# Editing a nanobody against COX assembly mitochondrial protein

The target was COX assembly mitochondrial protein from Bilateria, possibly a single domain of it, and the binder was a 116-residue nanobody. All structures and binding effects here were computed, and none was measured experimentally.

Target sequence: MLTGDPEDRSLRNIEIDVLIPKKMRDKARDEICTEEVKAFTECCKNSSIFMVITCRKENTALKNCLDKWYQNEEFKNKCKEEYLDERSEFRRTGIPRKHNK

Starting nanobody: QVQLQESGGGLVQPGGSLRLSCAASGDTSSIIAVGWYRQSPGKQRELVATILSDGETDHVYSVKGRFTISRENAKNAWYLQMNSLKPEDTGVYYCHALDRGYEDSWGQGTQVTVSS

Co-folded model of the target and the binder:
Amino acid sequence: MLTGDPEDRSLRNIEIDVLIPKKMRDKARDEICTEEVKAFTECCKNSSIFMVITCRKENTALKNCLDKWYQNEEFKNKCKEEYLDERSEFRRTGIPRKHNK
Amino acid sequence: QVQLQESGGGLVQPGGSLRLSCAASGDTSSIIAVGWYRQSPGKQRELVATILSDGETDHVYSVKGRFTISRENAKNAWYLQMNSLKPEDTGVYYCHALDRGYEDSWGQGTQVTVSS
Repeated sequence: MLTGDPEDRSLRNIEIDVLIPKKMRDKARDEICTEEVKAFTECCKNSSIFMVITCRKENTALKNCLDKWYQNEEFKNKCKEEYLDERSEFRRTGIPRKHNK
Repeated sequence: QVQLQESGGGLVQPGGSLRLSCAASGDTSSIIAVGWYRQSPGKQRELVATILSDGETDHVYSVKGRFTISRENAKNAWYLQMNSLKPEDTGVYYCHALDRGYEDSWGQGTQVTVSS
């Protein structure tokens, strides 16, 4: 059976252990911890090779925000459902979401 | 459809190194993740390391600092550099690809044996 079933809601280990955690980190970074990302990014623009040292406060704030949301079970379940919905939609239509063609 | 072929396995002494290669053919532009798995005798196949299409990597704790997954940019090839090998690393190593249709592709496996 080579074509994925859009109605399948089961997850493979790579999805559980890698892809959904990555979705959580990306979503937290891009949509939730945006002020922390902005602050760290601006500090890094003004720093050289030693940016981890000179931007330690900004880096710590970002890590704390990301860790908080990564440990949140409700957020994890939301990301899992979004992952499955995106997979089901792709299996149904063949149209990738936010892919650069 | 993606086809995968592993190479680089063999017999090596403890402390030695090996570099496994995974070459892909077919519709390789659809690949979103590549992983190396290993299967020790009598055990289930376990994920060892992954690399995503954006370059992000992850390694299981037991191989962290010893194994490194990488991709050769201009080619459809992935590598697992294995350093400081231990007898418990012995097993068949499989390359796996997940495509954007969420379908699996597996190689046939390459044997790695770490023994005196």

The site combined two helical stretches of the target, around Ile14 to Arg25 and Tyr83 to Arg91, with loop residues including Thr3, Gly4 and Arg12. Nanobody numbering is sequential rather than by an antibody scheme.

Initially, the binder's CDR2 packed against target Ile14, Val18 and Lys22 and formed salt bridges with Lys22 and Arg25. Its CDR3 reached Thr3, Gly4, Arg12, Ile14, Tyr83, Arg87 and Phe90. This design served as the first lead.

## Variant 1: L52I/E56V

L52I/E56V was predicted to be deleterious, and the starting design remained the current lead. In CDR2, Leu52 had packed against target Val18 and Lys22, while Glu56 paired with Lys22 and Arg25. The variant could not be placed reliably. Valine cannot form salt bridges, a plausible cost, though isoleucine's different branching may also have mattered.

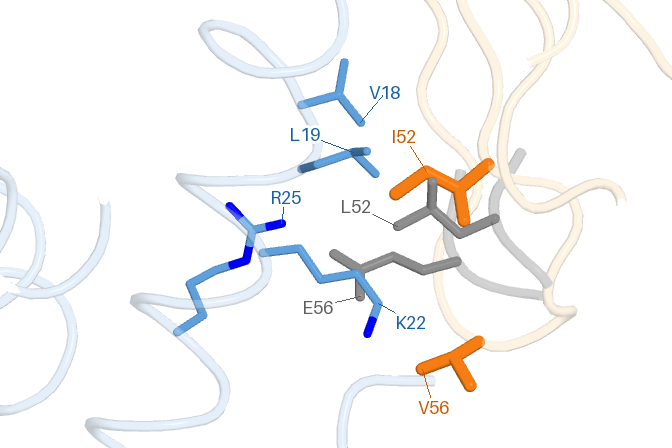
L52I/E56V beside target Val18, Lys22 and Arg25, with old side chains gray, new ones orange and target residues blue. Only one of the repeated predictions is pictured each time, with dashes for its possible hydrogen bonds; some don't hold up in repeat predictions, and the text doesn't count them.

## Variant 2: L98F/E103T

With L98F/E103T, predicted affinity was higher, and this became the current lead. In CDR3, Leu98 had only grazed target Arg12, Ile14 and Leu19, whereas Phe98 packed against all three and Glu15. Thr103 gave up glutamate's contacts with target Thr3 and Gly4 and just brushed Arg12. The larger ring probably filled this partly hydrophobic patch better, although neither edit was tried alone.

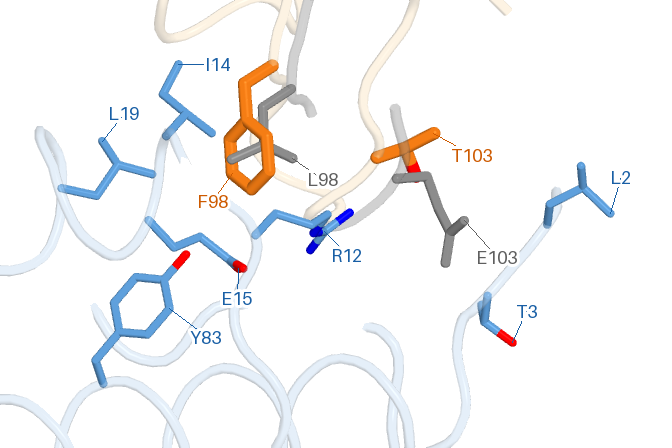
L98F/E103T with target Thr3, Arg12, Ile14, Glu15 and Leu19.

## Variant 3: R100Y/Y102E

R100Y/Y102E was inferior by the score and was dropped. Binder Tyr102 had packed against target Tyr83, Arg87 and Phe90, with a backbone hydrogen bond to Arg12. In a shifted pose, Tyr100 took over those contacts, whereas Arg100 had sat near the like-charged target Lys101. Glu102 moved to target Thr3, Gly4 and Asp5, and binder His96 lost Ile14. The patch apparently attracted an aromatic ring even at the cost of rearranging the interface.

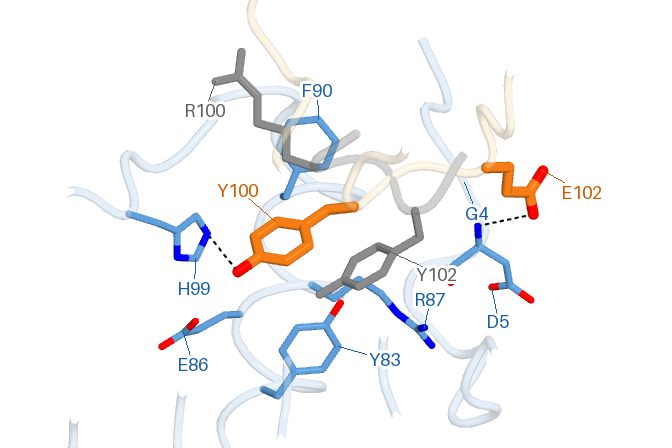
R100Y/Y102E near target Gly4, Asp5, Tyr83, Arg87 and Phe90, with the old binder laid onto the new pose.

## Variant 4: Y102S/T103N

Y102S/T103N was predicted to impair binding severely and was discarded. No dependable pose emerged. Serine lacks the ring that binder Tyr102 had laid against target Tyr83, Arg87 and Phe90, while Thr103 had offered little contact to lose. Lost aromatic packing was a likely contributor, but the asparagine could not be cleared of blame.

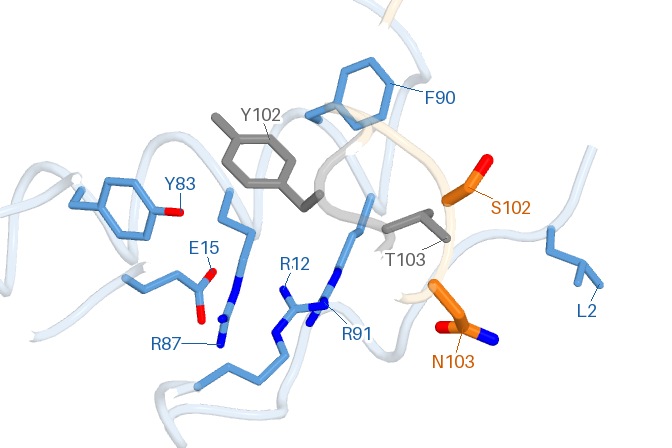
Y102S/T103N laid onto the earlier pose, near target Arg12, Tyr83, Arg87 and Phe90.

## Variant 5: R100A/T103S

R100A/T103S was predicted to be neutral, leaving the current lead in place. Ala100 removed the binder's positive charge near target Lys101 and only skimmed Phe90. Ser103, like threonine, made marginal contact, here with target Thr3 and Arg12. Neither side chain seemed to carry much of the interface.

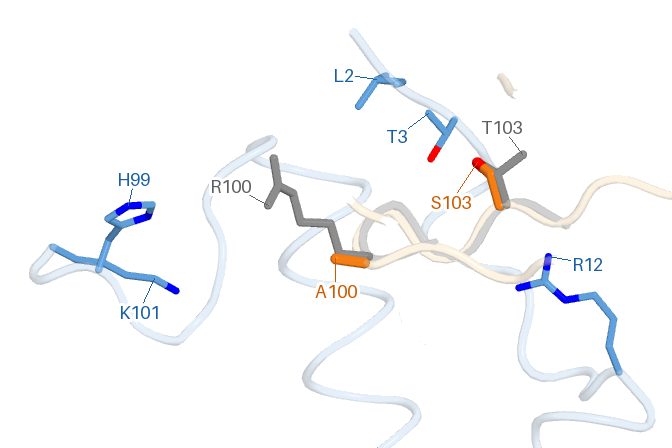
R100A/T103S with target Thr3, Arg12 and Lys101.

## Variant 6: D54Q/D104W

Predicted affinity was much lower for D54Q/D104W, which was set aside. Asp54 in CDR2 had formed a salt bridge with target Lys22, and Asp104 in CDR3 another with Arg12. The variant had no trustworthy pose. Removing both charges, while adding a bulky indole, probably weakened two separate parts of the interface.

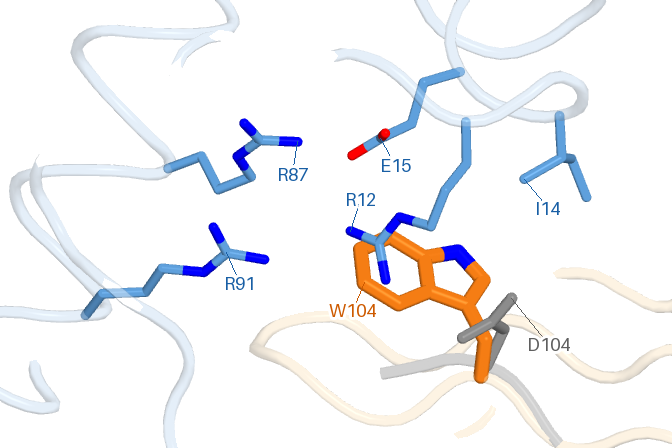
D104W laid onto the earlier pose, near target Arg12, Ile14 and Glu15.

## Variant 7: Y102W/D104N

Y102W/D104N was far inferior by the score and was not kept. Again, the binding geometry was uncertain. Asparagine preserves the size of binder Asp104 but not its charge pairing with target Arg12. Tryptophan may also have been too large for Tyr102's place against target Tyr83, Arg87 and Phe90. The two effects could not be separated.

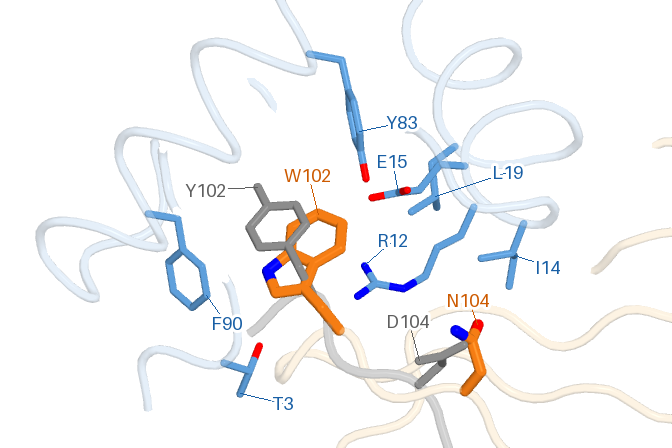
Y102W/D104N with target Arg12, Tyr83 and Phe90.

## Variant 8: F98L/T103D

F98L/T103D was predicted to be deleterious, so the current lead stood. Of Phe98's packing against target Arg12, Ile14, Glu15 and Leu19, leucine retained only Leu19. Asp103 brushed target Met1, Thr3, Gly4 and Arg12, adding nothing firm over threonine. This supported the reading that the ring at binder position 98 was useful.

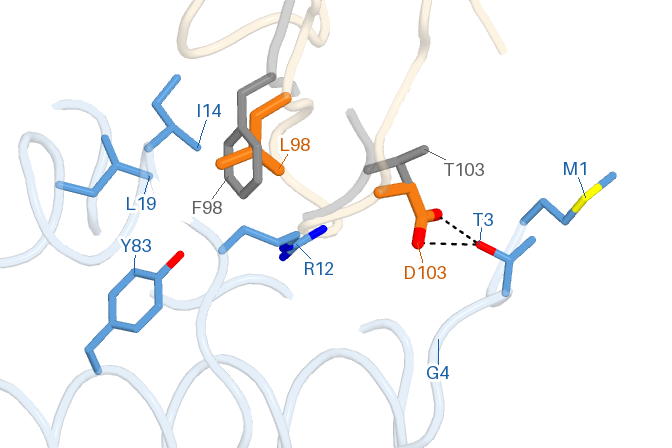
F98L/T103D with target Met1, Thr3, Arg12, Ile14 and Leu19.

## Variant 9: E56K/F98K

For E56K/F98K, predicted affinity fell sharply, and the variant was rejected. It yielded no credible pose. Lys56 reversed a binder charge that had paired with target Lys22, and Lys98 replaced the ring beside target Arg12, Ile14 and Leu19 with another cation. Repulsion and lost hydrophobic packing were both plausible causes.

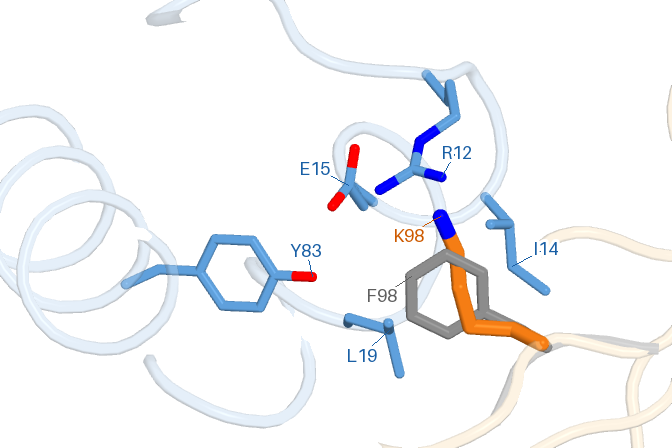
F98K laid onto the earlier pose, near target Arg12, Ile14, Glu15 and Leu19.

## Variant 10: F98T/Y102S/D104E

F98T/Y102S/D104E was predicted to impair binding and went no further. Thr98 scarcely reached target Ile14 and Leu19. Ser102 hydrogen-bonded to target Arg12 and Glu15 and kept Arg87, but lost Tyr83 and Phe90. Glu104 preserved the Arg12 salt bridge. The pose shifted, bringing binder Asp54 and Glu56 near the acidic target Asp26. The new polar contacts apparently did not compensate for two missing rings.

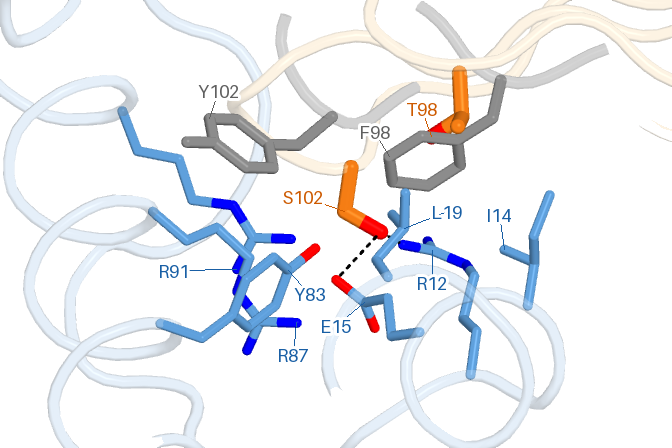
F98T and Y102S with target Arg12, Ile14, Glu15, Leu19 and Arg87.

## Variant 11: D58Y/D104E

D58Y/D104E was predicted to be beneficial and became the current lead. In CDR2, Asp58 had made no consistent contact, whereas Tyr58 packed against target Val18. Glu104 packed against target Arg12 in place of aspartate's salt bridge. The binder's framework Tyr37 also gained packing with target Asn13 and a hydrogen bond to the Ile14 backbone. Broader coverage of this helix may explain the gain, which belonged to the pair.

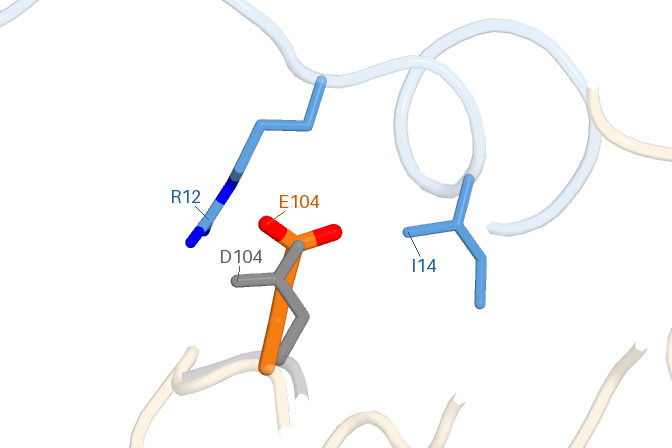
D104E beside target Arg12 and Ile14.

## Variant 12: S29D/R100S

S29D/R100S left predicted affinity essentially unchanged and was not adopted. Position 29 in CDR1 had no lasting target contact as either serine or aspartate. Binder Arg100 and its replacement both only grazed target Phe90, again suggesting a permissive position.

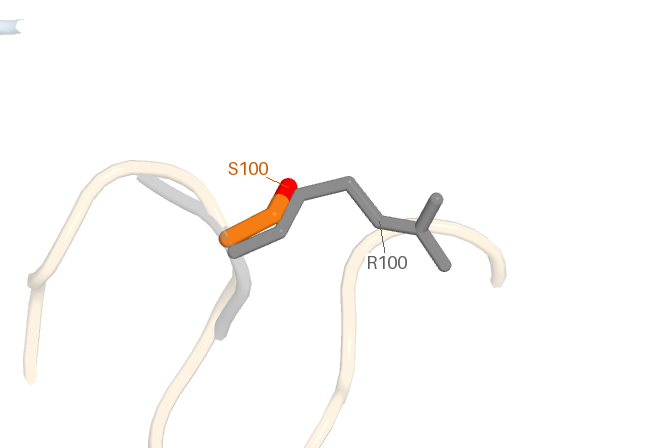
R100S, with no target residue close enough to be drawn.

## Variant 13: Y58K/H96Y

Predicted affinity was lower with Y58K/H96Y, and the current lead was retained. Lys58 exchanged tyrosine's packing on target Val18 for a hydrogen bond to the Asp17 backbone, and binder Tyr37 lost its contacts with Asn13 and Ile14. In CDR3, Tyr96 packed against target Ile14 as histidine had. The contacts thus pointed toward position 58, without isolating it.

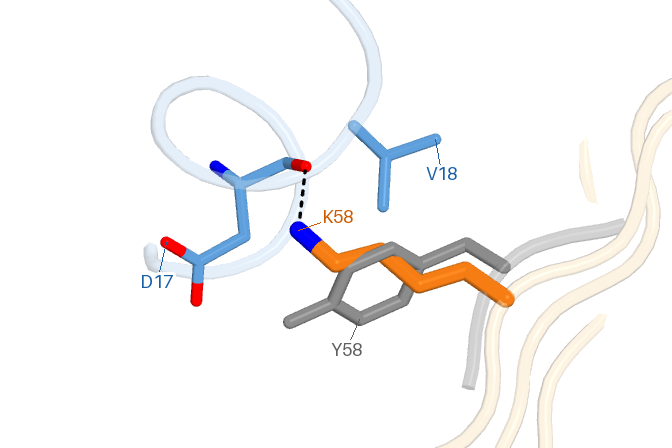
Y58K beside target Asp17 and Val18.

## Variant 14: I31L/I32L/T103E

I31L/I32L/T103E was superior by the score and was carried forward as the current lead. In CDR1, neither isoleucine had held a target contact; Leu31 still made none, but Leu32 packed against target Leu19. Thr103 had hydrogen-bonded to target Thr3 in the preceding lead, whereas Glu103 only skirted Thr3, Gly4, Arg12 and Arg91. The added hydrophobic contact was a plausible source of the shared gain.

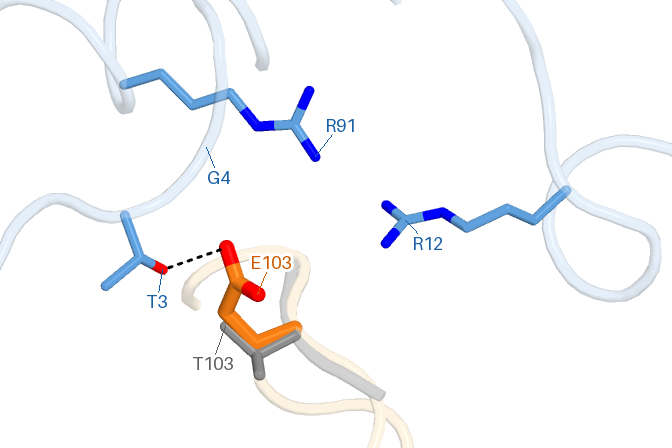
T103E with target Thr3, Gly4, Arg12 and Arg91.

## Variant 15: L52D/R100E/Y102F

L52D/R100E/Y102F was predicted to be deleterious and was abandoned. Asp52 gained a salt bridge with target Arg25 but lost leucine's packing on Val18. Glu100 lost arginine's contacts with target Lys101, while Phe102 kept tyrosine's contacts and added Glu86.

Elsewhere, binder Glu104 gained a salt bridge with Arg12, but Glu56 lost its bridge to Lys22, Tyr37 disengaged and Asp54 approached target Asp26. A third acid in this part of CDR2 may have cost more than it supplied.

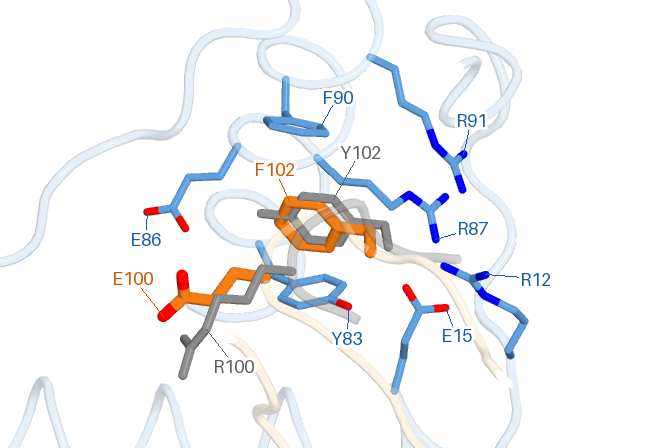
R100E and Y102F with target Arg12, Tyr83, Glu86, Arg87 and Phe90.

## Variant 16: Y58R/E104Q

Y58R/E104Q was inferior by the score and did not replace the current lead. Binder Tyr58 had packed against target Asp17 and Val18, whereas Arg58 sat near the like-charged Arg25. Gln104 made only glancing contact with target Arg12 and Ile14, where glutamate had packed against Arg12. Both edits plausibly worsened the match to a basic surface.

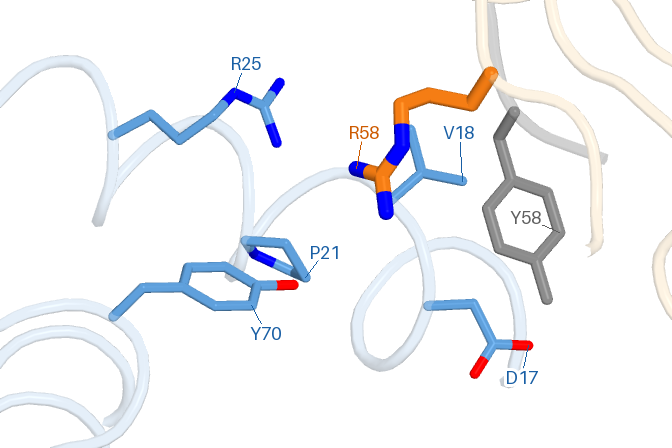
Y58R near target Asp17, Val18 and Arg25.

## The final design

Variant 14 was the best overall, far superior to the start by the score, with a confidently predicted interface. It carried I31L/I32L/D58Y/L98F/D104E, and position 103 had returned to its original glutamate.

Final nanobody: QVQLQESGGGLVQPGGSLRLSCAASGDTSSLLAVGWYRQSPGKQRELVATILSDGETYHVYSVKGRFTISRENAKNAWYLQMNSLKPEDTGVYYCHAFDRGYEESWGQGTQVTVSS

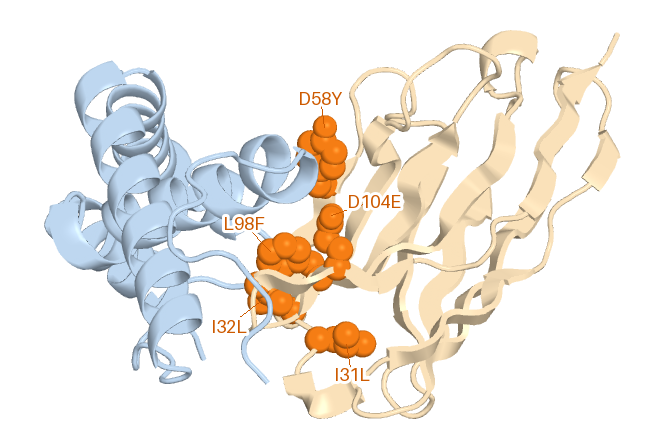
The final complex, with the target pale blue, the binder pale orange and side chains that differ from the start as orange spheres.

## What this target wants

The predictions favored hydrophobic coverage of target Ile14, Val18 and Leu19. The binder supplied it with aromatic rings at 58 and 98 and leucines at 32 and 52, supported by Tyr37, Thr50 and His96. Binder Tyr102 covered a second patch at target Tyr83, Arg87 and Phe90; phenylalanine reproduced its contacts, though in a lower-ranked variant.

They also favored acids facing the target's basic residues: binder Asp54 and Glu56 toward Lys22 and Arg25, and aspartate or glutamate at 104 beside Arg12. Binder positions 29, 100 and 103 appeared more tolerant.

The changes to avoid, by these predictions, were shrinking the rings at 98 or 102, neutralizing those acids, placing cations at 56, 58 or 98, and trading Leu52 for another acid. Because every variant combined edits, each of these preferences remained an inference.